# Editing a minibinder against a ketosteroid isomerase-related protein

The target was a bacterial ketosteroid isomerase-related protein, or possibly one domain of it.

Target sequence: MTTTSTDSPNVKLAKEYFVRADAQRPDLLELFHPEFEMYFPKLGFAHGPGAFMEMASGFAGEMASINHDFENYLFIENGSHVVAEGTSSGAMTDGRTWKAGETPGGRFCNVFQIKDGLIKSVHVYLDPDYVGDDEARFRWGREGRSW

Starting minibinder: MLALWRVIVRAFVGARDPEEFDRRLERGLRELAREGVTFTEEEREFLEREREVIREFLRVRVEAAR

A model of the two together, with the target as the first chain:
Amino acid sequence: MTTTSTDSPNVKLAKEYFVRADAQRPDLLELFHPEFEMYFPKLGFAHGPGAFMEMASGFAGEMASINHDFENYLFIENGSHVVAEGTSSGAMTDGRTWKAGETPGGRFCNVFQIKDGLIKSVHVYLDPDYVGDDEARFRWGREGRSW
Amino acid sequence: MLALWRVIVRAFVGARDPEEFDRRLERGLRELAREGVTFTEEEREFLEREREVIREFLRVRVEAAR
């Protein structure tokens, strides 16, 4: 665990979510409230703590690894909500990769809701095209982009 | 609902396959029953949904490891 003593309990919980999720730990489910809800682009809303497992199973054929190095993420907390914004790094099973700060994929914003000390929801906002298969559709003539 | 969820999660964590998960789940549910805990219809529906999802996850993981 890489949280600091100055983080609030809710921020610590959000960070622990990344630690356990990146490591594919089954005890990630210990962090979830039974009313758990997840939103993920293209997949929509799913209800129940098992919704995360369903989505993870869907990714297993395509994604080999993902890492959220949250040391440089933006964390915003208001009441029972934590927003985490940053960029992930990882690899697809076909060998293609994306790398935080160096390539376009992986930038995300998560909105966590906490209830009874547990994660009641994770709404994920990102472009799920981590390795840029759709880039040709979105040409706006820029070079020198940063990530 | 929290008590039921805790039993489900403890059954899942450490289970290597769907049959082990079922055995651990049954044990935890029997312990709750001995304590006099009964479930509403909503809780029974929750149990069946989460059990099915977890069993499928474990099944896929076992198959991928072959």

All structures and outcomes here were computed, with a prediction model's assessment of the interface taking the place of a laboratory assay.

## Design 1: p.Val7Ala

With p.Val7Ala, the binder was predicted to bind more tightly than the starting sequence. Position 7, in its first helix, had no lasting contact with the target as either valine or alanine. Nearby, however, binder Trp5 gained a hydrogen bond to the backbone of target Leu29, and binder Val13 reached target Pro26. Alanine suits helices better than branched valine, so it may have helped this segment settle. This became the best design so far.

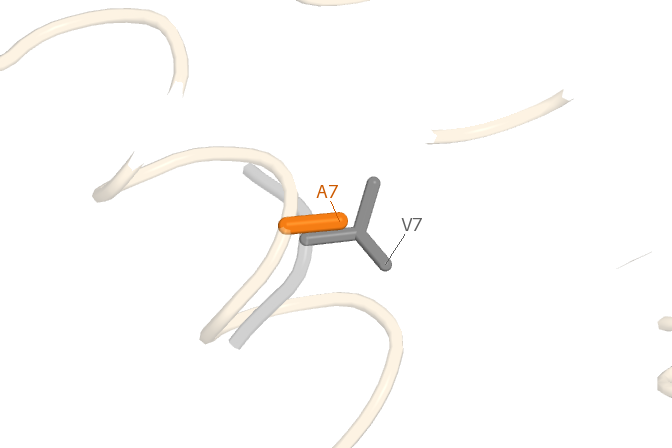
The p.Val7Ala site, with the old side chain gray and the new one orange; target residues, blue in these close-ups, are too distant to appear. Here and below, any dashes link polar atoms that lie close in one sampled model; a bond that most other predictions lack is treated as absent in the text.

## Design 2: p.Phe12Tyr

The edit p.Phe12Tyr left predicted binding about the same. Both rings, projecting from the first helix, rested against target Pro26, Leu29 and Met53, suggesting that this greasy patch had room for an added hydroxyl. Binder Ile54 picked up target Met53, while binder Trp5 lost its hydrogen bond to target Leu29. The edit was not kept.

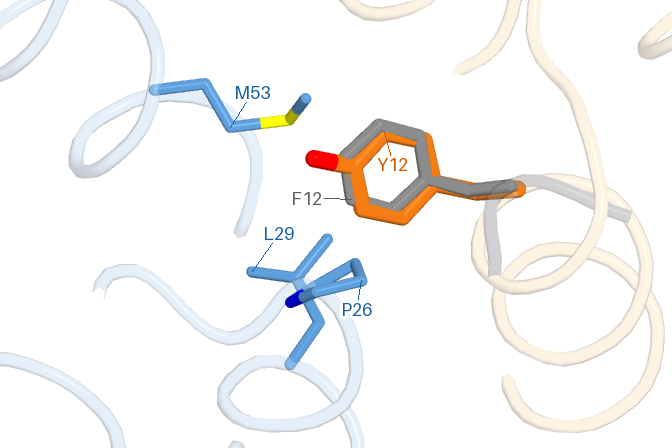
Binder p.Phe12Tyr beside target Pro26, Leu29 and Met53.

## Design 3: p.Phe12Glu

Introducing p.Phe12Glu was predicted to diminish binding sharply. Glutamate still reached target Pro26, Leu29 and Met53, but it probably paid heavily for bringing a charge against nonpolar side chains in place of a broad ring. The hydrogen bond from binder Trp5 to target Leu29 also vanished, though design 2 had lost it without harm. Phenylalanine stayed.

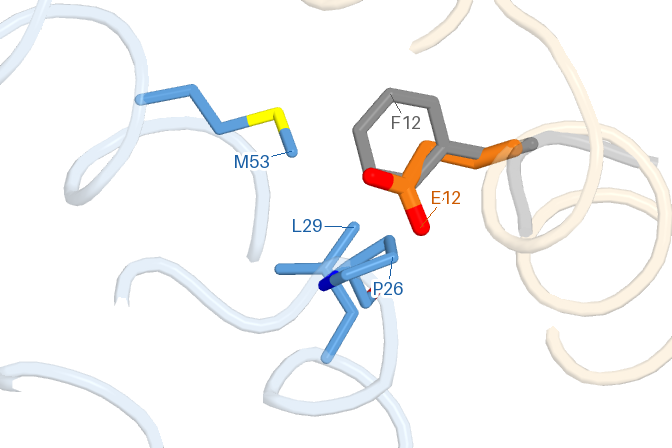
Binder p.Phe12Glu with target Pro26, Leu29 and Met53.

## Design 4: p.Leu47Ser

The binder carrying p.Leu47Ser was less likely to bind, by the model. Neither side chain at this third-helix position engaged the target consistently, and the only contact lost was again the bond between binder Trp5 and target Leu29. The contacts explained little, but a small polar serine may have supported the binder's fold less well. Leucine was retained.

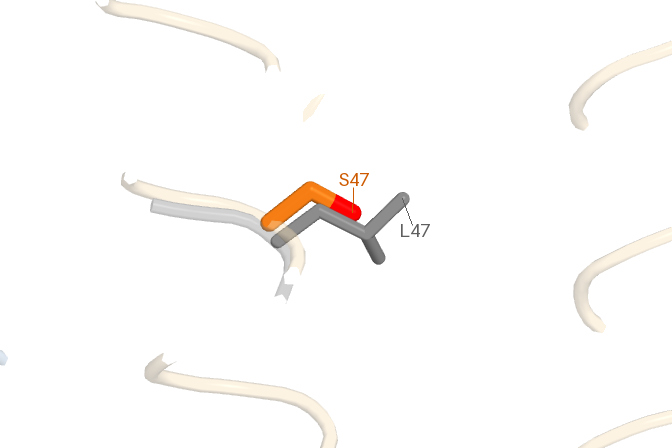
The p.Leu47Ser site, with no target residue near enough to draw.

## Design 5: p.Phe12Tyr + p.Glu50Gln + p.Val53Ala

Together, p.Phe12Tyr + p.Glu50Gln + p.Val53Ala were predicted to boost binding. Binder Tyr12 covered the same patch as phenylalanine had. In the third helix, Gln50 kept glutamate's hydrogen bond to the backbone of target Gly50 but gave up packing against target Gly48 and Pro49. Binder Ala53 still touched target Gly50 but no longer reached target Glu54. Elsewhere, binder Phe57 gained target Ala56, and binder Trp5 lost its hydrogen bond to target Leu29.

Shedding a negative charge near target Glu54, or letting the helix lie closer over a glycine, might explain the gain. Tyrosine alone had been neutral, and the other two edits were not separated. All three went forward in the new best design so far.

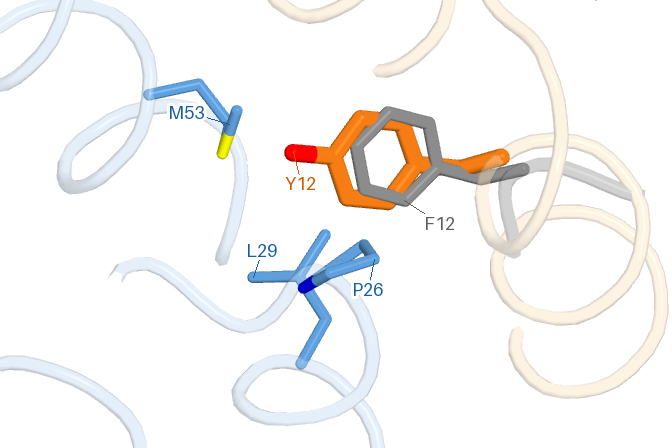
The p.Phe12Tyr edit against target Pro26, Leu29 and Met53.

## Design 6: p.Arg24His

By the score, p.Arg24His was on a par with the best design so far. This position in the binder's second helix formed no regular contact with the target before or after, which probably explains why it tolerated a shorter, mostly uncharged side chain. Arginine remained.

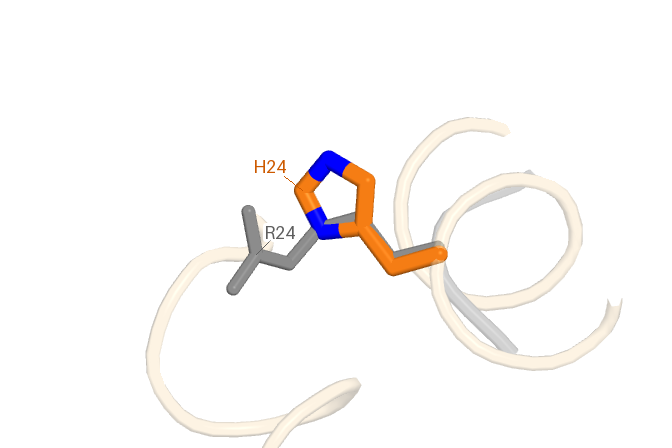
The p.Arg24His site, with no target residue in drawing range.

## Design 7: p.Arg6Glu + p.Val9Ile

The first-helix pair p.Arg6Glu + p.Val9Ile was expected to hurt considerably. Binder Ile9 met target Leu29 and Glu30 just as valine had, and position 6 held no persistent contact with either charge. Binder Val13 lost target Asp27, while binder Gln50 and Val60 gained packing with target Gly48 and Ala60, respectively.

The new glutamate may have been repelled by nearby target Glu30, or isoleucine's extra bulk may have shifted the helix. The blame could not be divided, and both edits were dropped.

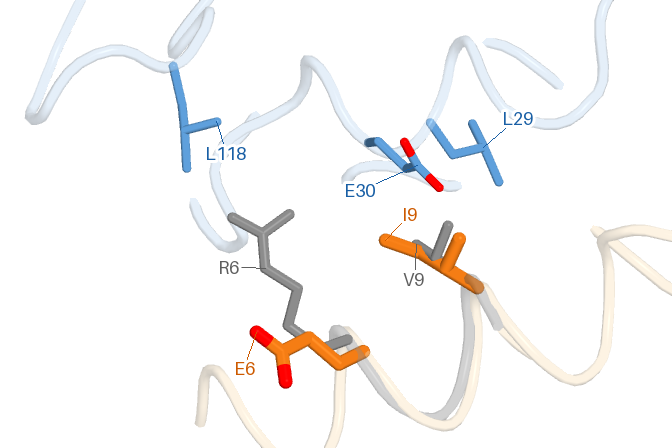
Binder p.Val9Ile and p.Arg6Glu near target Leu29, Glu30 and Leu118.

## Design 8: p.Tyr12Phe + p.Gln50Glu + p.Val60Ala

With p.Tyr12Phe + p.Gln50Glu + p.Val60Ala, the binder was predicted to bind much more weakly. Binder Phe12 kept the ring's usual partners, and binder Glu50 held the hydrogen bond to target Gly50 while regaining target Pro49. In the third helix, shortening Val60 removed its faint contact with target Ser57 and Ala60.

Packing was also lost between binder Trp5 and target Leu29, binder Phe46 and target Pro49, and binder Phe57 and target Ala56, suggesting a broadly looser fit. Two edits merely restored starting residues, but that did not single out the third as the cause. None was kept.

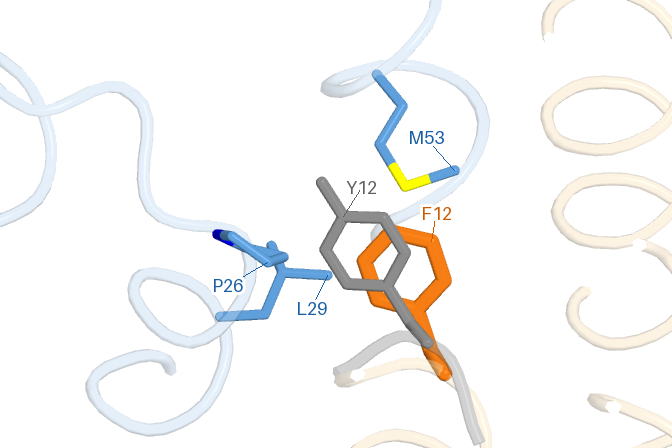
Binder p.Tyr12Phe facing target Pro26, Leu29 and Met53.

## Design 9: p.Val13Glu + p.Phe57Trp + p.Val60Arg

The combination p.Val13Glu + p.Phe57Trp + p.Val60Arg was far inferior by the score, and the model could not place the binder reliably. Previously, binder Val13, in the loop after the first helix, had touched target Pro26 and Asp27. Binder Phe57 had lain against target Met53 and Ala56, with a backbone hydrogen bond to target Ser57, and binder Val60 had grazed the surface.

A glutamate beside target Asp27 could have been repelled, and the larger third-helix residues could have crowded the interface. These remained guesses, and the set was discarded.

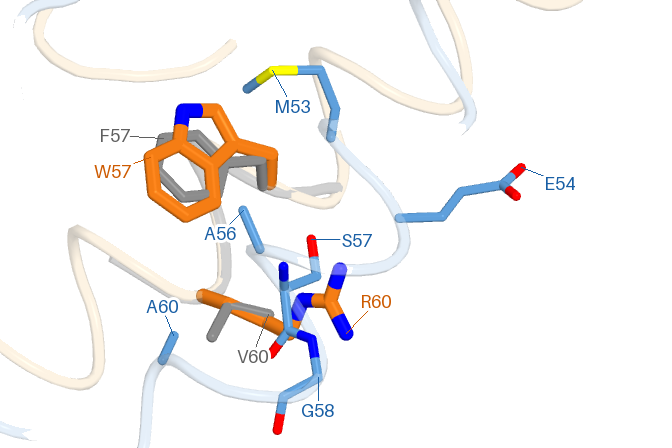
Binder p.Phe57Trp and p.Val60Arg, overlaid on the earlier design's pose, near target Met53, Glu54, Ala56, Ser57 and Ala60.

## Design 10: p.Glu35Ala

Making p.Glu35Ala had no appreciable effect on predicted binding. Neither residue at this second-helix position maintained contact with the target, so the charge appeared to matter little to the interface. The best design so far kept its glutamate.

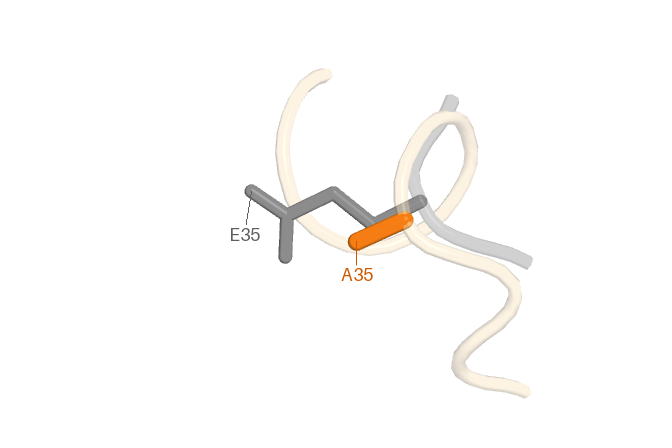
The p.Glu35Ala site, too far from the target for any of its residues to be drawn.

## Design 11: p.Arg6Trp + p.Val9Ser + p.Tyr12Ile

The first-helix edits p.Arg6Trp + p.Val9Ser + p.Tyr12Ile made the design far less likely to bind, by the model, and left its placement uncertain. Binder Arg6 had had no fixed partner, but Val9 and Tyr12 had together covered target Pro26, Leu29, Glu30 and Met53. Serine offers little nonpolar surface and isoleucine lacks a flat ring, so that cover may have thinned. The bulky tryptophan could also have contributed. All three were rejected.

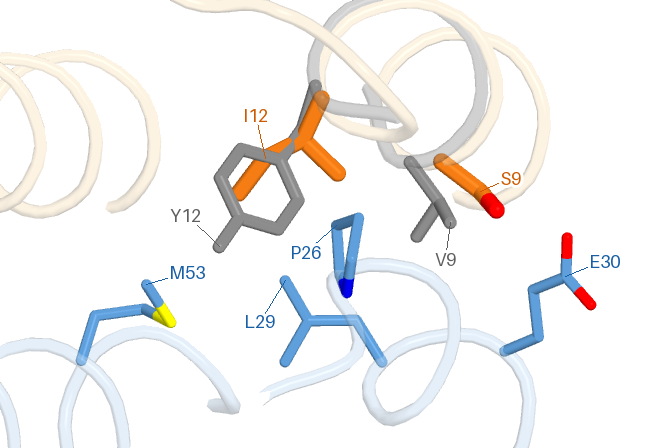
Binder p.Tyr12Ile and p.Val9Ser, superimposed on the earlier design's pose, with target Pro26, Leu29, Glu30 and Met53.

## Design 12: p.Arg6His

On its own, p.Arg6His was predicted to diminish binding. Neither residue touched the target consistently, and no other contacts changed, so the structure offered no direct explanation. Arginine's positive charge may have provided a longer-range attraction to target Glu30. That would fit the poor results with glutamate and tryptophan here, although those came with other edits. Arginine was retained.

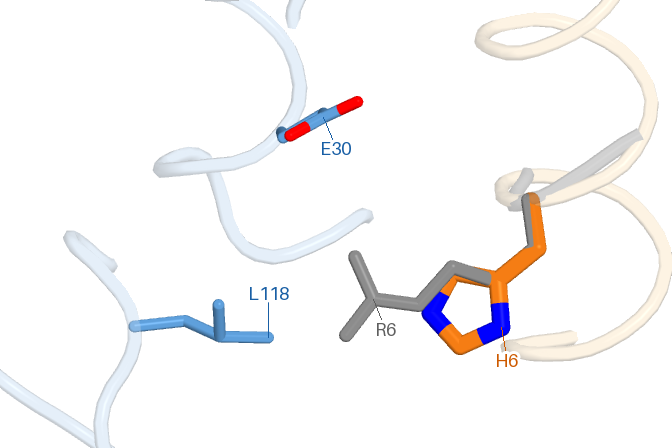
Binder p.Arg6His in the vicinity of target Glu30 and Leu118.

## Design 13: p.Arg6His + p.Gln50His + p.Ala64Leu

The trio p.Arg6His + p.Gln50His + p.Ala64Leu was expected to hurt badly, and no dependable binding arrangement emerged. Binder Gln50 had hydrogen-bonded to the backbone of target Gly50, which a shorter, stiffer histidine might have struggled to reach. Binder Ala64, late in the third helix, had only brushed target Ala60. The loss exceeded that from p.Arg6His alone, suggesting that one or both third-helix edits added to it. None went forward.

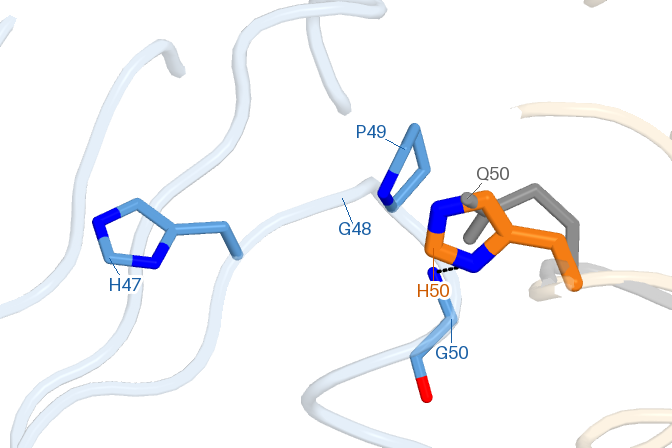
Binder p.Gln50His beside target His47, Gly48, Pro49 and Gly50.

## Design 14: p.Leu2Phe

The p.Leu2Phe binder was predicted to bind far more weakly. At the start of the first helix, leucine had rested on target Pro34, and phenylalanine reached His33 as well. Binder Trp5 gained packing with target Phe32 and His33 but lost Leu29, while binder Phe46 gained target Gly48. Binder Met1 came away from target Pro34, and binder Val13 from target Pro26.

The larger ring seemed to have shifted the helix, buying new contacts at the expense of more useful ones. Leucine stayed.

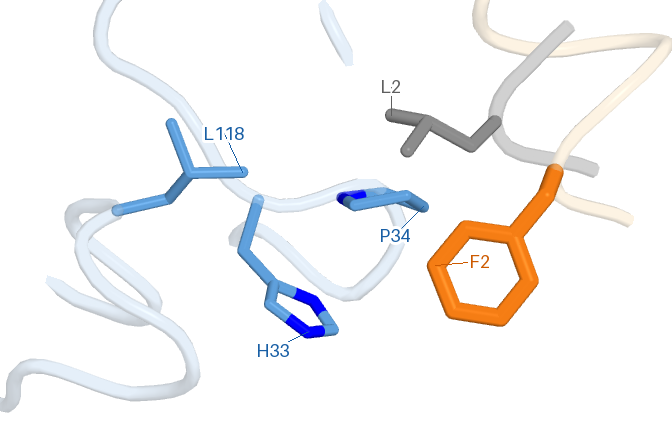
Binder p.Leu2Phe near target His33, Pro34 and Leu118.

## Design 15: p.Trp5Leu

Substituting p.Trp5Leu was predicted to diminish binding severely, with the model unsure where the binder belonged. From the first helix, tryptophan had spanned target Leu29, Pro34 and Pro49 and hydrogen-bonded to the backbone of target Phe32. Leucine is also hydrophobic, but it is smaller and its side chain cannot donate a hydrogen bond. This single edit suggested that tryptophan was an anchor, and it was left in place.

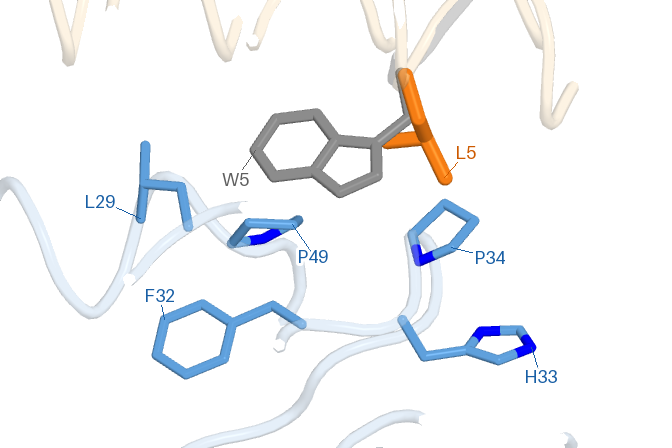
Binder p.Trp5Leu, placed on the earlier design's pose, among target Leu29, Phe32, His33, Pro34 and Pro49.

## Design 16: p.Ala64Tyr

With p.Ala64Tyr, the design was about as likely to bind as before, by the model. Alanine had just skimmed target Ala60, whereas tyrosine lay against target Ala60 and Gly61. There was evidently room for a ring near the end of the third helix, but this peripheral contact seemed to add little. The edit was not adopted.

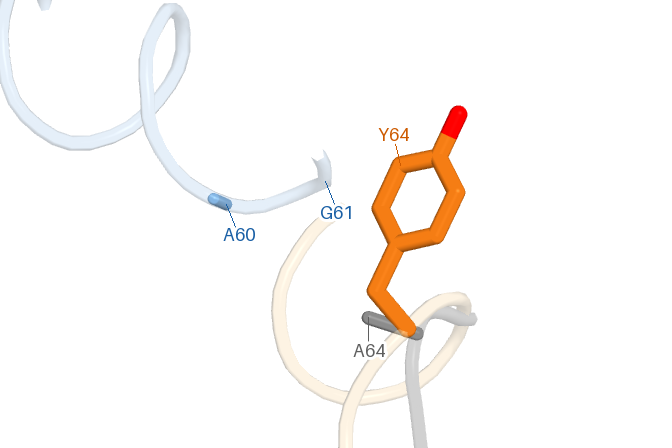
Binder p.Ala64Tyr next to target Ala60 and Gly61.

## Design 17: p.Ala3Glu + p.Arg61Met

The pair p.Ala3Glu + p.Arg61Met was superior by the score. Position 3, in the first helix, stayed out of regular contact with the target. In the third helix, Met61 lightly touched target Ala60, where arginine had had no lasting partner.

So small a contact change hardly explained the gain. Methionine may have suited the nonpolar edge of the site, and glutamate near a helix's start can stabilize it, but neither was tested alone. Both were carried into the new best design so far.

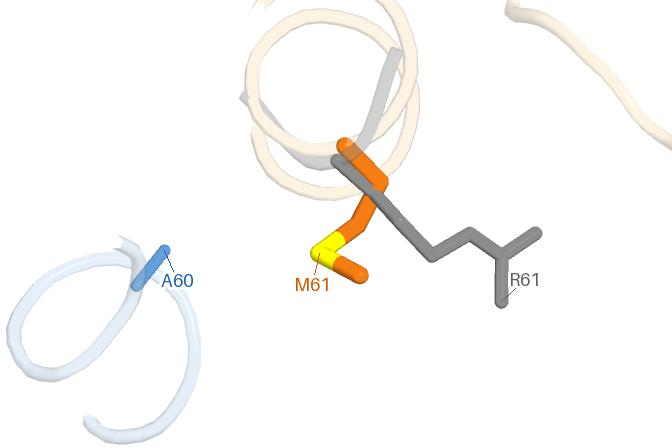
Binder p.Arg61Met near target Ala60.

## Design 18: p.Trp5Met + p.Phe46Tyr + p.Ala53Glu

Combining p.Trp5Met + p.Phe46Tyr + p.Ala53Glu was expected to hurt greatly, and the model found no trustworthy complex. Methionine, like leucine, lacked the ring and hydrogen-bond donor of binder Trp5. In the third helix, tyrosine added a hydroxyl where Phe46 had met target Pro34 and Pro49, and glutamate added bulk and charge where Ala53 had met target Gly50. Losing tryptophan may have been enough, given design 15, so little could be concluded about the other edits. All were dropped.

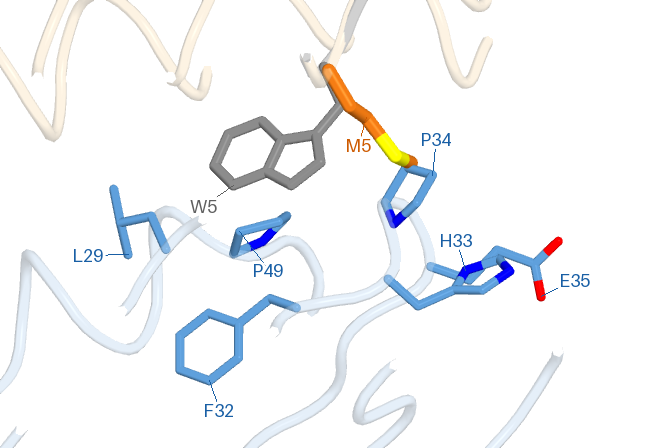
Binder p.Trp5Met, mapped onto the earlier design's pose, with target Leu29, Phe32, His33, Pro34, Glu35 and Pro49.

## Design 19: p.Val9Leu + p.Glu56Asn + p.Phe57Lys

With p.Val9Leu + p.Glu56Asn + p.Phe57Lys, the binder was predicted to bind much more weakly and could not be positioned with confidence. Binder Val9 had fitted against target Leu29 and Glu30, where leucine might have been too long. In the third helix, Glu56 had only grazed target Ser57, but asparagine is a poorer helix former. Lysine put a charge where binder Phe57 had covered the nonpolar target residues Met53 and Ala56. Any of these could have contributed, and none was kept.

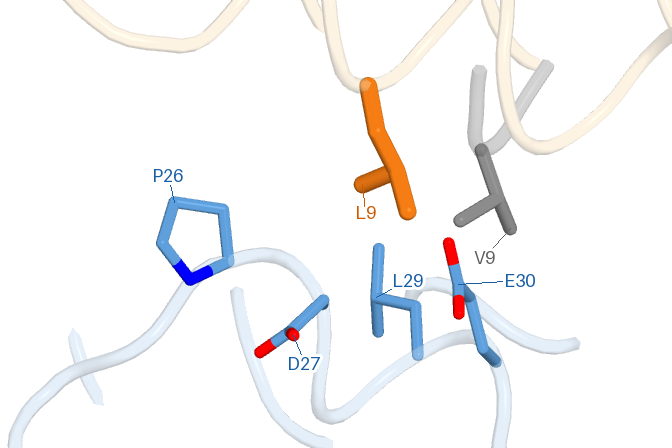
Binder p.Val9Leu near target Pro26, Asp27, Leu29 and Glu30.

## The best design overall

Design 17 finished on top, carrying p.Ala3Glu + p.Val7Ala + p.Phe12Tyr + p.Glu50Gln + p.Val53Ala + p.Arg61Met. It was predicted to bind far more tightly than the starting minibinder, with a confidently modelled interface.

Final sequence: MLELWRAIVRAYVGARDPEEFDRRLERGLRELAREGVTFTEEEREFLERQREAIREFLRVMVEAAR

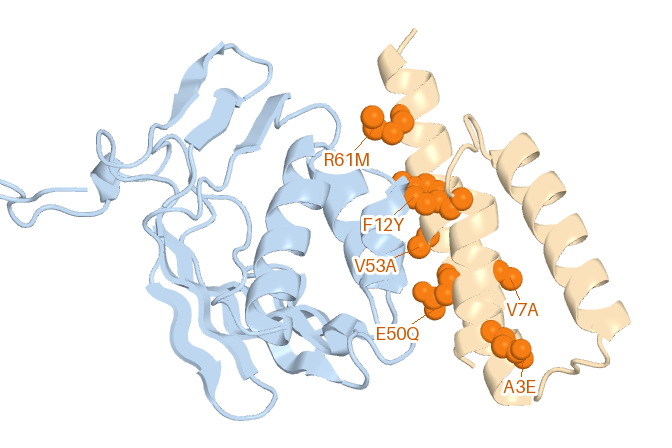
The whole final complex, with the target pale blue, the binder pale orange and side chains that differ from the start as orange spheres.

## What this target wants from a binder

The predictions favored a largely nonpolar face built from the binder's first and third helices. The clearest requirements were tryptophan at binder position 5, spanning target Leu29, Pro34 and Pro49 and bonding to the Phe32 backbone, and an aromatic ring at position 12, over target Pro26, Leu29 and Met53. Phenylalanine and tyrosine both served there.

Around these, the favored binder placed Met1, Leu2 and Phe46 against target Pro34, Val9 against target Leu29 and Glu30, Val13 against target Pro26 and Asp27, and Phe57 against target Met53 and Ala56. Over target Gly50 it offered a hydrogen-bonding Gln50 and a small Ala53. Apart from Leu2, these were changed only in combinations or not at all, so their individual needs were less certain. Positions with little or no contact also counted: the model preferred Arg6, Ala7 and Leu47 in the binder, along with Glu3 and Met61 as a pair.

The predictions argued against shrinking binder Trp5, putting a negative charge at position 12, enlarging Leu2 to phenylalanine, or giving up Arg6 or Leu47. They also gave no reason to chase contacts for their own sake, since a ring that reached more of the target changed little at binder position 64 and was costly at position 2.